Mutations in a nanobody designed against an FxLYD domain-containing protein

The target was an FxLYD domain-containing protein from Streptomycetaceae, or possibly one domain of it. The site spanned several strands, bearing small or nonpolar residues such as Ala31, Ala44 and Val46, and neighboring polar loops. Its sequences are given below. All structures and binding effects were computed, and none was measured.

Target: MTAGAADSGGRIPVDVTATNHGSDTADFTVAVDFQDASGNLLDATVASVDQVGAGQSKTVTVHSNRSLSGTVSVQVASALRH

Starting nanobody: QVQLVESGGGSVQAGGSLRLSCAASGSLSDLLIVGWFRQAPGKEREGVAALFRILDYIYYADSVKGRFTVSLDNAKNTVYLQMNSLKPEDTALYYCAAILKEDYYPGRPGFDWYWGQGTQVTVSA

A model of the two together, with the target as the first chain:
């Protein structure tokens, strides 16, 4: 998962990649947290990575839901394969 | 659209407890993310907890882990924040916030949080 520089609206883009190690096509839902250096939550969003074939990887780009400035840490908080 | 109305704030001494309520105008099943943010005077608004509805996962800020708990009452369309072992540094205006499922789709530049009016929590030493 890779965060980019803020866009023109101040929102942080994040590339989220899901890799399907299973034998069936699956959809993935990924919780994404944006934190400051102290671990305070600045923002949160969800990324849906749908229709990922067996053994395949797929990447989507999502953005923070607030304008953020300064150093921002981005983490996967949780993921669900379904 | 959703409207969020907080209640349950007040003054309490350090070590005390409060439970905040956030009444939503629609079903809680319509929410993608629902959470609690707080803002102390002269500081930026920061998140203390966020519930990710589809993943059934709750994030807690390190400063509140083990002390604060988020829960839901789907019948009352209400989200709660139970705050235990309160400290003076928890003093802030607490906001309920949510992102709707219907506003989400892949590739959108972002969404806007829907915010409540806030409820004041004051913790005395």
């Amino acid at each position: 998962m890779t965060a980019g520089a803020a866009d023109s609206g101040g929102r942080i883009p994040v590339d989220v990649t899901a890799t399907n190690h299973g034998s069936d096509t699956a959809d993935f839902t990924v919780a994404v947290d944006f934190q400051d250096a102290s671990g305070n939550l600045l923002d949160a969003t969800v990324a849906s990575v749908d229709q990922v074939g067996a053994g395949q990887s797929k990447t989507v780009t999502v953005h923070s839901n607030r304008s953020l400035s300064g150093t921002v840490s981005v983490q996967v908080a949780s993921a669900l394969r379904h | 659209q959703v409207q969020l109305v907080e209640s349950g704030g007040g003054s309490v001494q350090a070590g005390g407890s409060l439970r905040l309520s956030c009444a939503a105008s629609g079903s809680l099943s319509d929410l993608l993310i629902v959470g609690w943010f707080r803002q102390a005077p002269g500081k930026e608004r920061e998140g203390v907890a966020a519930l990710f509805r589809i993943l059934d996962y709750i994030y807690y800020a390190d400063s509140v882990k083990g002390r604060f708990t988020v829960s839901l009452d789907n019948a009352k369309n209400t989200v709660y924040l139970q705050m235990n072992s309160l400290k003076p540094e928890d003093t802030a205006l607490y906001y309920c916030a949510a992102i709707l499922k219907e506003d989400y789709y892949p590739g959108r530049p972002g969404f806007d949080w829907y915010w409540g009016q806030g409820t004041q929590v004051t913790v005395s030493a």

Numbering runs sequentially along each chain. Every mutation was in the nanobody, and each step was compared with the working design, the best so far.

In step 1, valine in place of Ile33 and leucine in place of Tyr57 were predicted to be deleterious. Ile33 had rested on target Ala44, Thr45 and Val46, and Tyr57 on Ala77 and Ser78. Smaller side chains may have covered these surfaces less well, but no reliable pose emerged.

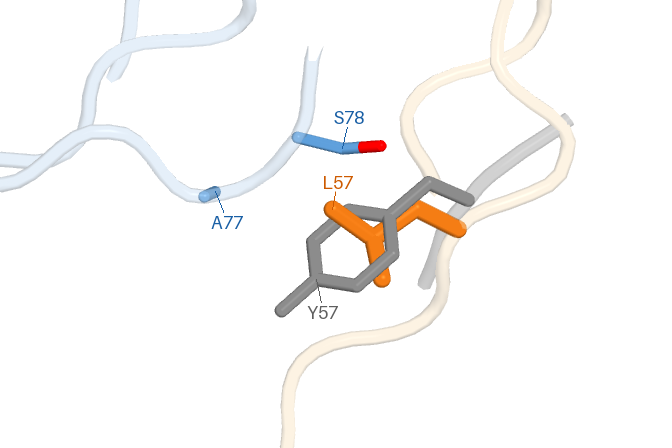
Leucine in place of Tyr57 near target Ala77 and Ser78, with the old side chain gray, the new orange and target residues blue. These views use one predicted model apiece and draw its polar contacts as dashes; only those that persist from model to model count as bonds in the text.

Step 2, arginine in place of Leu55 with tyrosine in place of Phe111, was also predicted to be deleterious. The pose became uncertain. Leu55 had lain among target Thr29, Val30, Ala31 and Ser78 to Leu80, a largely nonpolar patch that probably suited a charge poorly.

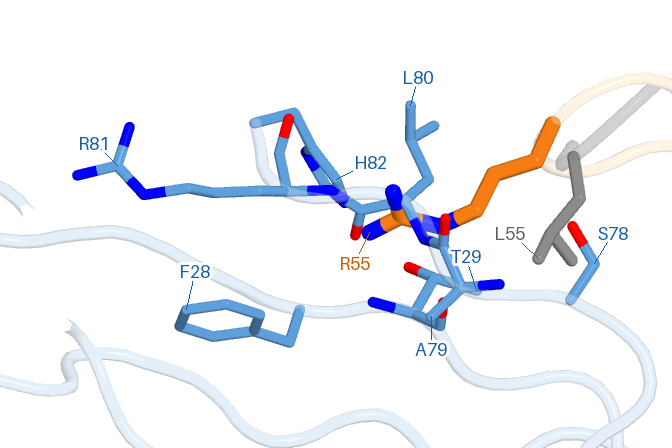
Arginine in place of Leu55, overlaid on the earlier pose near target Thr29, Ser78 and Leu80.

Tyrosine in place of Phe52 and valine in place of Ile58, in step 3, were predicted to be neutral. Tyr52 still covered target Ala31, Ala44 and Val46 and added hydrogen bonds to Asp33 and the Val32 backbone, without evident benefit. Neither residue at position 58 made a lasting contact.

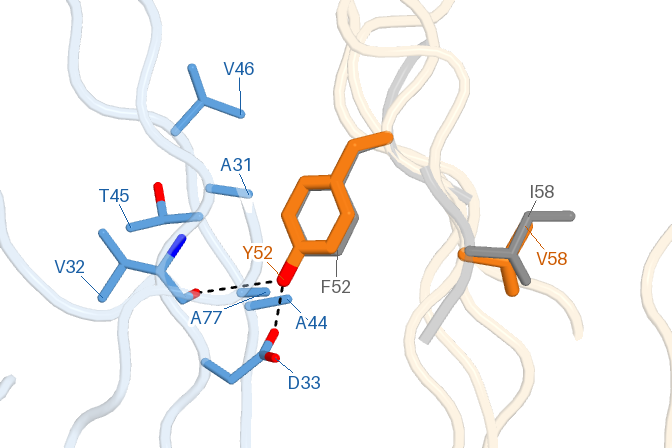
Tyrosine in place of Phe52 and valine in place of Ile58, with target Val32, Asp33 and Val46.

Step 4 put histidine in place of Tyr59 and leucine in place of Phe111, a pair predicted to be beneficial. His59 stayed against target Leu41 but traded a hydrogen bond to the Gly39 backbone for one to Asp33, whose carboxylate is a good acceptor. Leu111 kept the backbone bonds to target Arg11 and Asn65 without the ring's packing on Asn65. This became the working design.

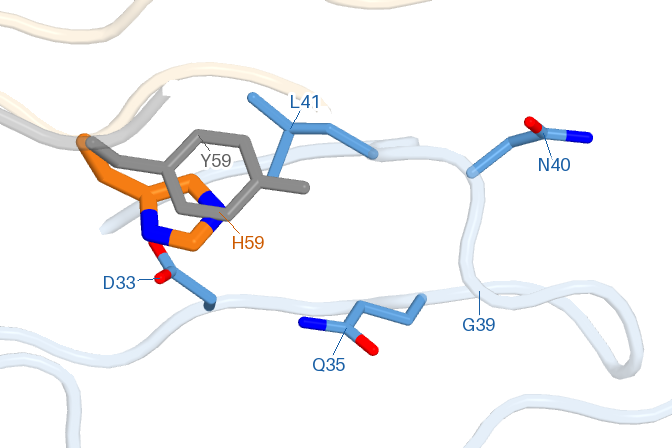
Histidine in place of Tyr59 near target Asp33 and Leu41.

For step 5, glutamine in place of both Phe52 and Tyr104, the prediction was deleterious. Gln52 only grazed target Val46, surrendering the ring's nonpolar contacts, and Gln104 lost the tyrosine's packing and hydrogen bond at target Ser48.

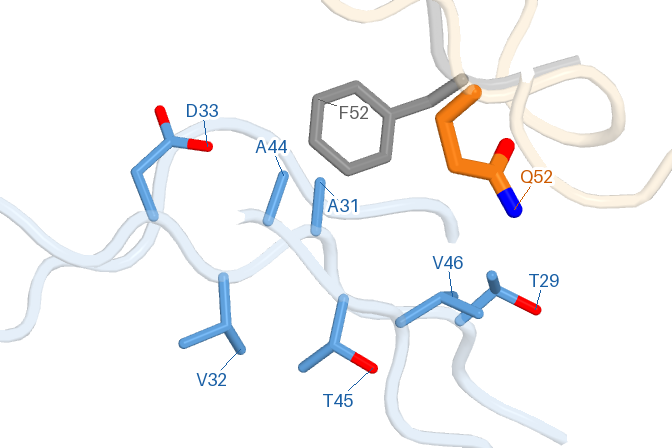
Glutamine in place of Phe52 near target Ala31, Ala44 and Val46.

Alanine in place of Leu32 and asparagine in place of Leu111 were predicted to be deleterious in step 6. Asn111 preserved the backbone bonds, but Ala32 no longer reached target Val46, and nanobody Tyr104 stopped packing against target Ser48. Lost nonpolar coverage was a plausible cause.

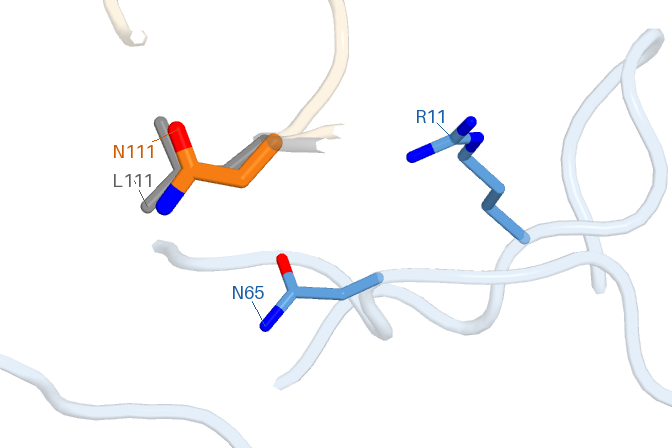
Asparagine in place of Leu111 near target Arg11 and Asn65.

Step 7, asparagine in place of both Phe52 and Trp113, was predicted to be strongly deleterious. No dependable pose remained. Trp113 had donated a hydrogen bond to target Asp43 and leaned on Asn65 and Arg66; two small amides presumably could not replace two broad rings.

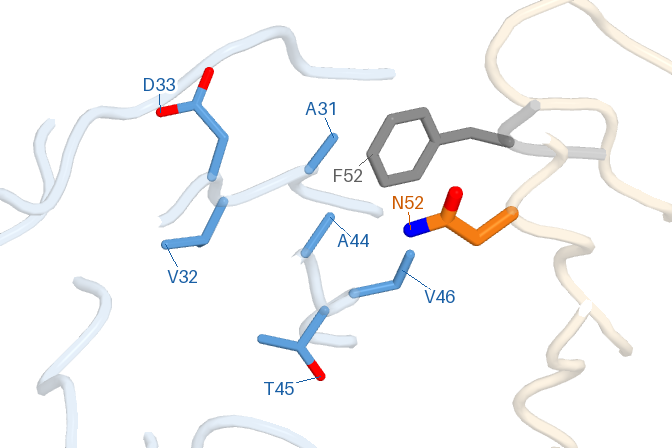
Asparagine in place of Phe52 near target Ala31, Ala44 and Val46.

In step 8, isoleucine in place of Leu55 and tyrosine in place of His59 were predicted to be deleterious. Ile55 exchanged contact with target Ala79 for Val30, while Tyr59 kept Leu41 but lost Asp33. The result, mirroring step 4, suggested that the Asp33 bond mattered, although the altered branching at position 55 could have contributed.

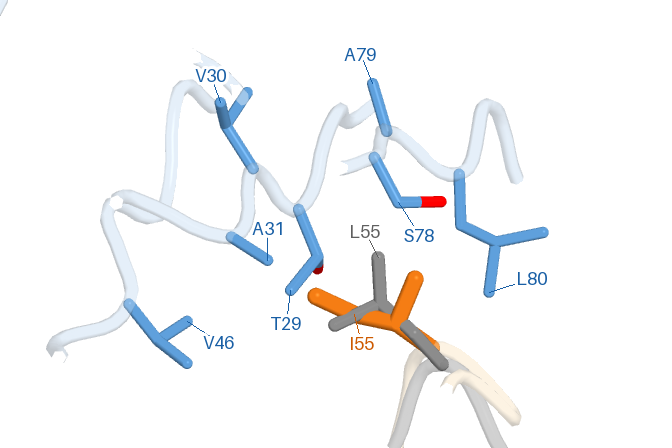
Isoleucine in place of Leu55 near target Val30, Ala79 and Leu80.

A neutral effect was predicted for step 9, asparagine in place of Leu111 with proline in place of Asp112. The salt bridge and backbone bond to target Arg11 disappeared, while Asn111 added a hydrogen bond to target Asn65. Tolerance of Asn111 here pointed toward Ala32 as the liability in step 6.

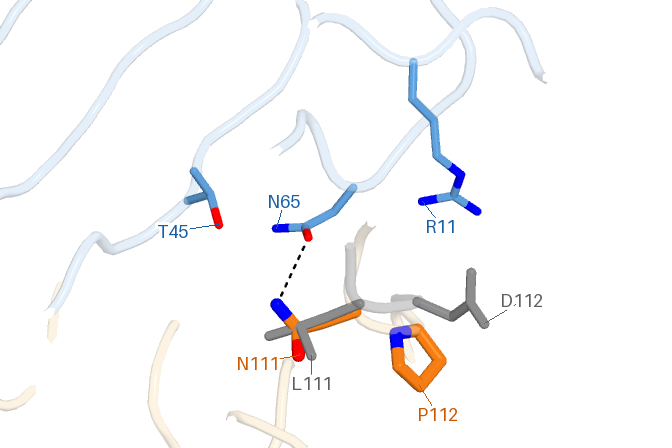
Asparagine in place of Leu111 and proline in place of Asp112, near target Arg11 and Asn65.

Step 10 put phenylalanine in place of Tyr104 and tyrosine in place of Asp112, and was likewise predicted to be neutral. Phe104 lost the hydrogen bond to target Ser48 but packed against both Ser48 and Val46, and nanobody Leu111 settled against target Asn65. The salt bridge again appeared dispensable, perhaps because water competes well for exposed charges.

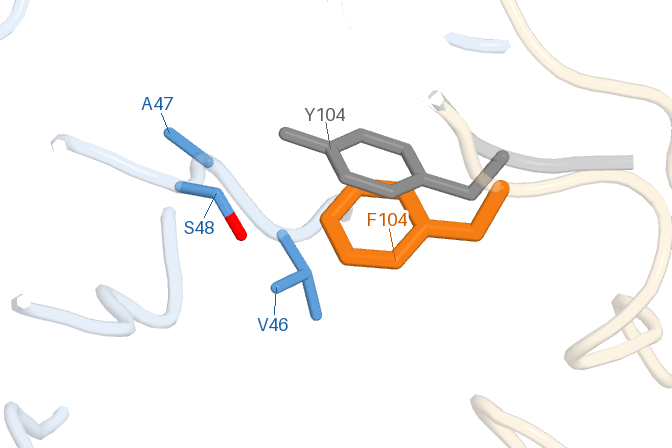
Phenylalanine in place of Tyr104 near target Val46 and Ser48.

Arginine in place of Ile54 and serine in place of His59, in step 11, were predicted to be beneficial. Arg54 touched target Thr29 as isoleucine had. Ser59 shed the histidine's packing but kept the hydrogen bond to target Asp33, and nanobody Asp62 gained packing and a backbone bond with target Gly39. The smaller serine may have allowed a closer approach. Both mutations entered the working design.

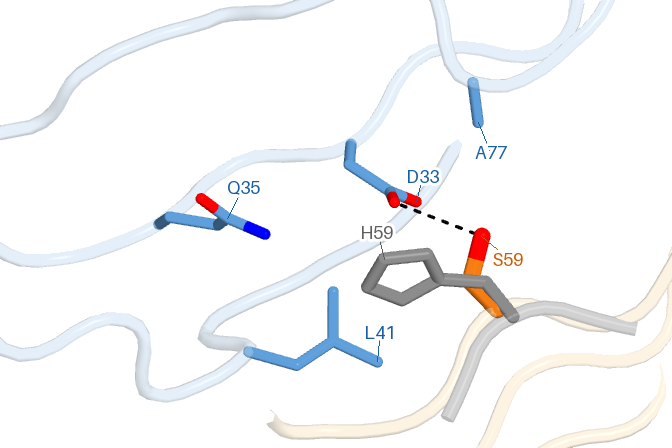
Serine in place of His59 near target Asp33 and Leu41.

With isoleucine in place of Tyr57 and histidine in place of Tyr104, step 12 was predicted to be deleterious. Ile57 still met target Ala77 and Ser78, though perhaps less broadly than a ring. His104 formed a hydrogen bond to target Ser48 but no longer packed there.

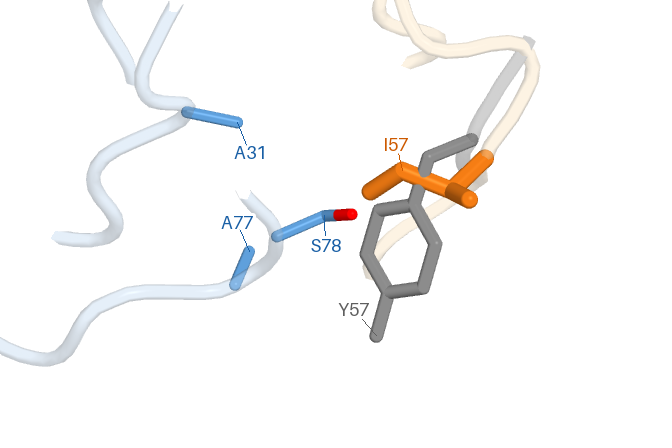
Isoleucine in place of Tyr57 near target Ala77 and Ser78.

Step 13, isoleucine in place of both Pro109 and Gly110, was predicted to be strongly deleterious. Pro109 had packed against target His63 and bonded to it through its backbone. The nanobody now adopted a different pose, with Ile109 near target Val14 and Val74 and Ile110 on Thr17. Proline and glycine may have set a loop shape that isoleucines could not.

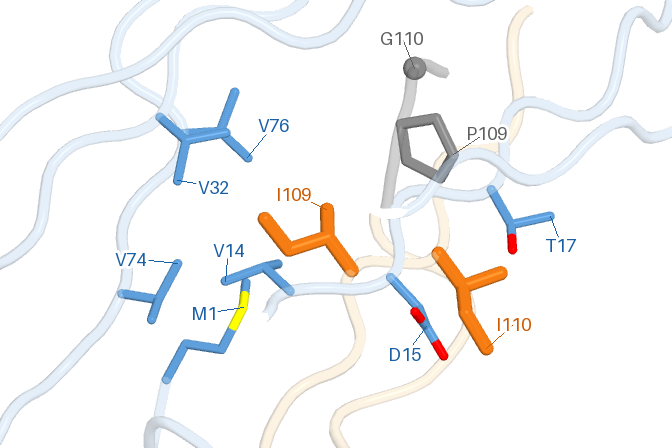
Isoleucine in place of Pro109 and Gly110 near target Val14, Thr17 and Val74, with the old nanobody overlaid on the new pose.

Phenylalanine in place of Tyr57 and asparagine in place of Asp112 were predicted to be strongly deleterious in step 14. No pose could be trusted. Earlier tolerance at position 112 cast suspicion on the loss of the Tyr57 hydroxyl, but it had shown no hydrogen bond to the target, so the contacts left this unexplained.

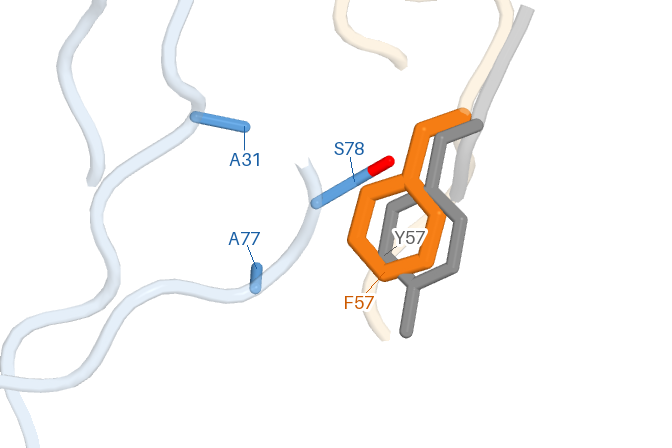
Phenylalanine in place of Tyr57, overlaid on the earlier pose near target Ala77 and Ser78.

In step 15, glutamate in place of Tyr104 and phenylalanine in place of Leu111 were predicted to be strongly deleterious. The pose was again unresolved. Since the starting design had accommodated Phe111, a negative charge near target Val46 and Ser48 seemed the likelier problem.

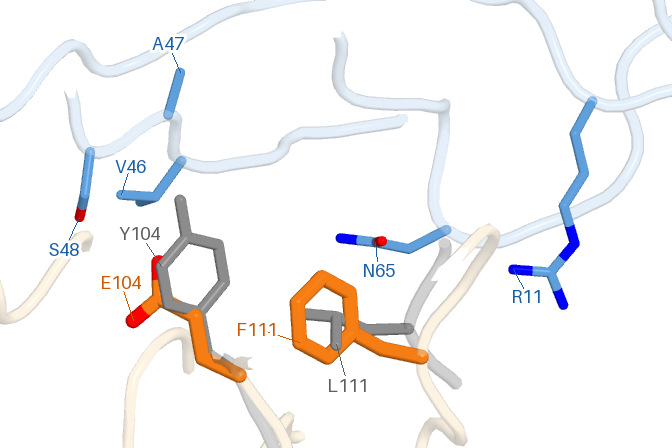
Glutamate in place of Tyr104 and phenylalanine in place of Leu111, overlaid on the earlier pose near target Ser48 and Asn65.

For step 16, isoleucine in place of Leu32 with tryptophan in place of Ile99, the prediction was strongly deleterious. Ile32 retained target Val46, and Trp99 added a hydrogen bond while still packing on target Asn65. However, nanobody Tyr104 lost target Ser48, and Pro109 lost a bond to target His63, suggesting that the bulky indole displaced CDR3.

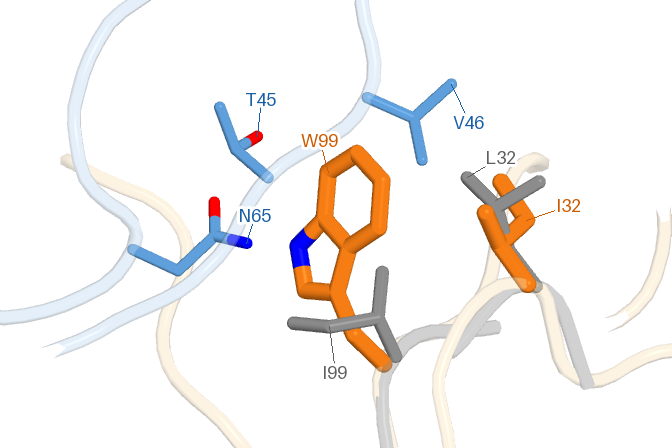
Isoleucine in place of Leu32 and tryptophan in place of Ile99, near target Val46 and Asn65.

Step 17 put threonine in place of Pro109 and lysine in place of Trp113, and was predicted to be strongly deleterious. No credible pose was found. The pair removed the proline from target His63 and the indole from Asp43, Asn65 and Arg66, where lysine might also have been repelled by the arginine.

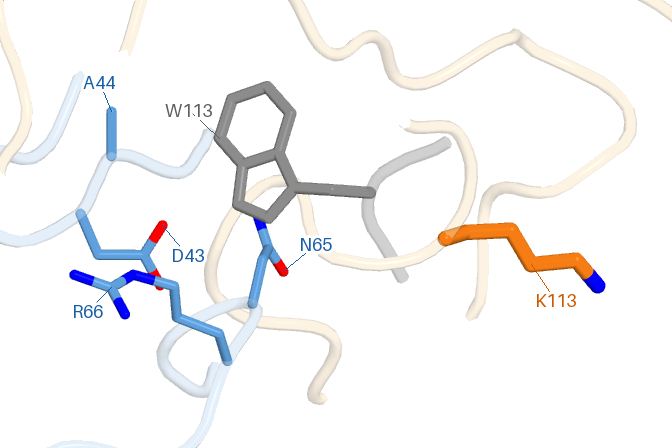
Lysine in place of Trp113, overlaid on the earlier pose near target Asp43 and Arg66.

Tyrosine in place of Phe52 and glutamine in place of Tyr104, in step 18, were predicted to be beneficial. Tyr52 again added hydrogen bonds to target Asp33 and the Val32 backbone while preserving its packing, whereas Gln104 merely brushed Val46 and Ser48. This implicated Gln52 in the step 5 loss. Because Tyr52 had appeared in a neutral pair in step 3, the gain may have depended on Gln104 or the intervening mutations. Both changes were kept.

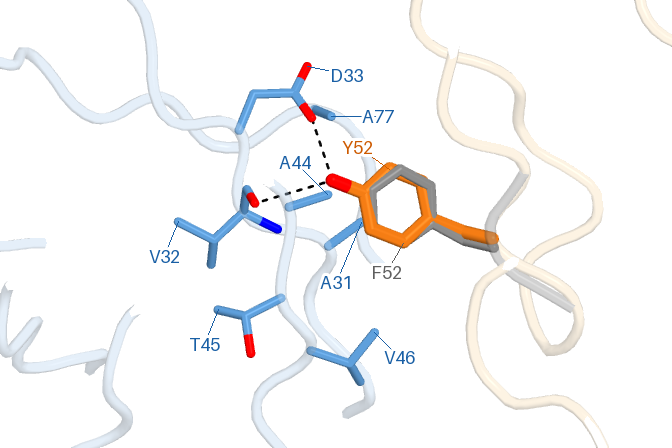
Tyrosine in place of Phe52 near target Val32, Asp33 and Val46.

This design, carrying Tyr52, Arg54, Ser59, Gln104 and Leu111, was the best overall, with a confidently modelled interface and predicted binding far better than at the start.

Final nanobody: QVQLVESGGGSVQAGGSLRLSCAASGSLSDLLIVGWFRQAPGKEREGVAALYRRLDYISYADSVKGRFTVSLDNAKNTVYLQMNSLKPEDTALYYCAAILKEDQYPGRPGLDWYWGQGTQVTVSA

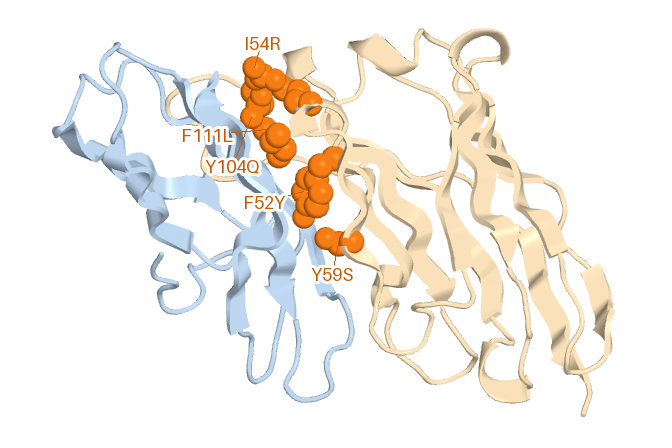
The final complex, with the target pale blue, the nanobody pale orange and side chains differing from the start as orange spheres.

Since mutations came in pairs, preferences at single positions remained inferences. The predictions favored nonpolar coverage of the target's strands: nanobody Leu32 and Ile33 at Val46, an aromatic ring at position 52 over Ala31, Ala44 and Val46, Leu55 between Thr29 and Leu80, and Tyr57 over Ala77 and Ser78. They also favored hydrogen-bond donors to target Asp33, supplied by Tyr52 and Ser59. In CDR3, they favored keeping Pro109 and Gly110 beside target His63, and Trp113 against target Asp43, Asn65 and Arg66. Nanobody positions 104, 111 and 112 accepted several side chains, and the salt bridge to target Arg11 appeared optional. The predictions argued against small polar residues at 52 or 113, a shorter side chain at 32, added bulk at 99, replacement of Tyr57, and charges at 55, 104 or 113.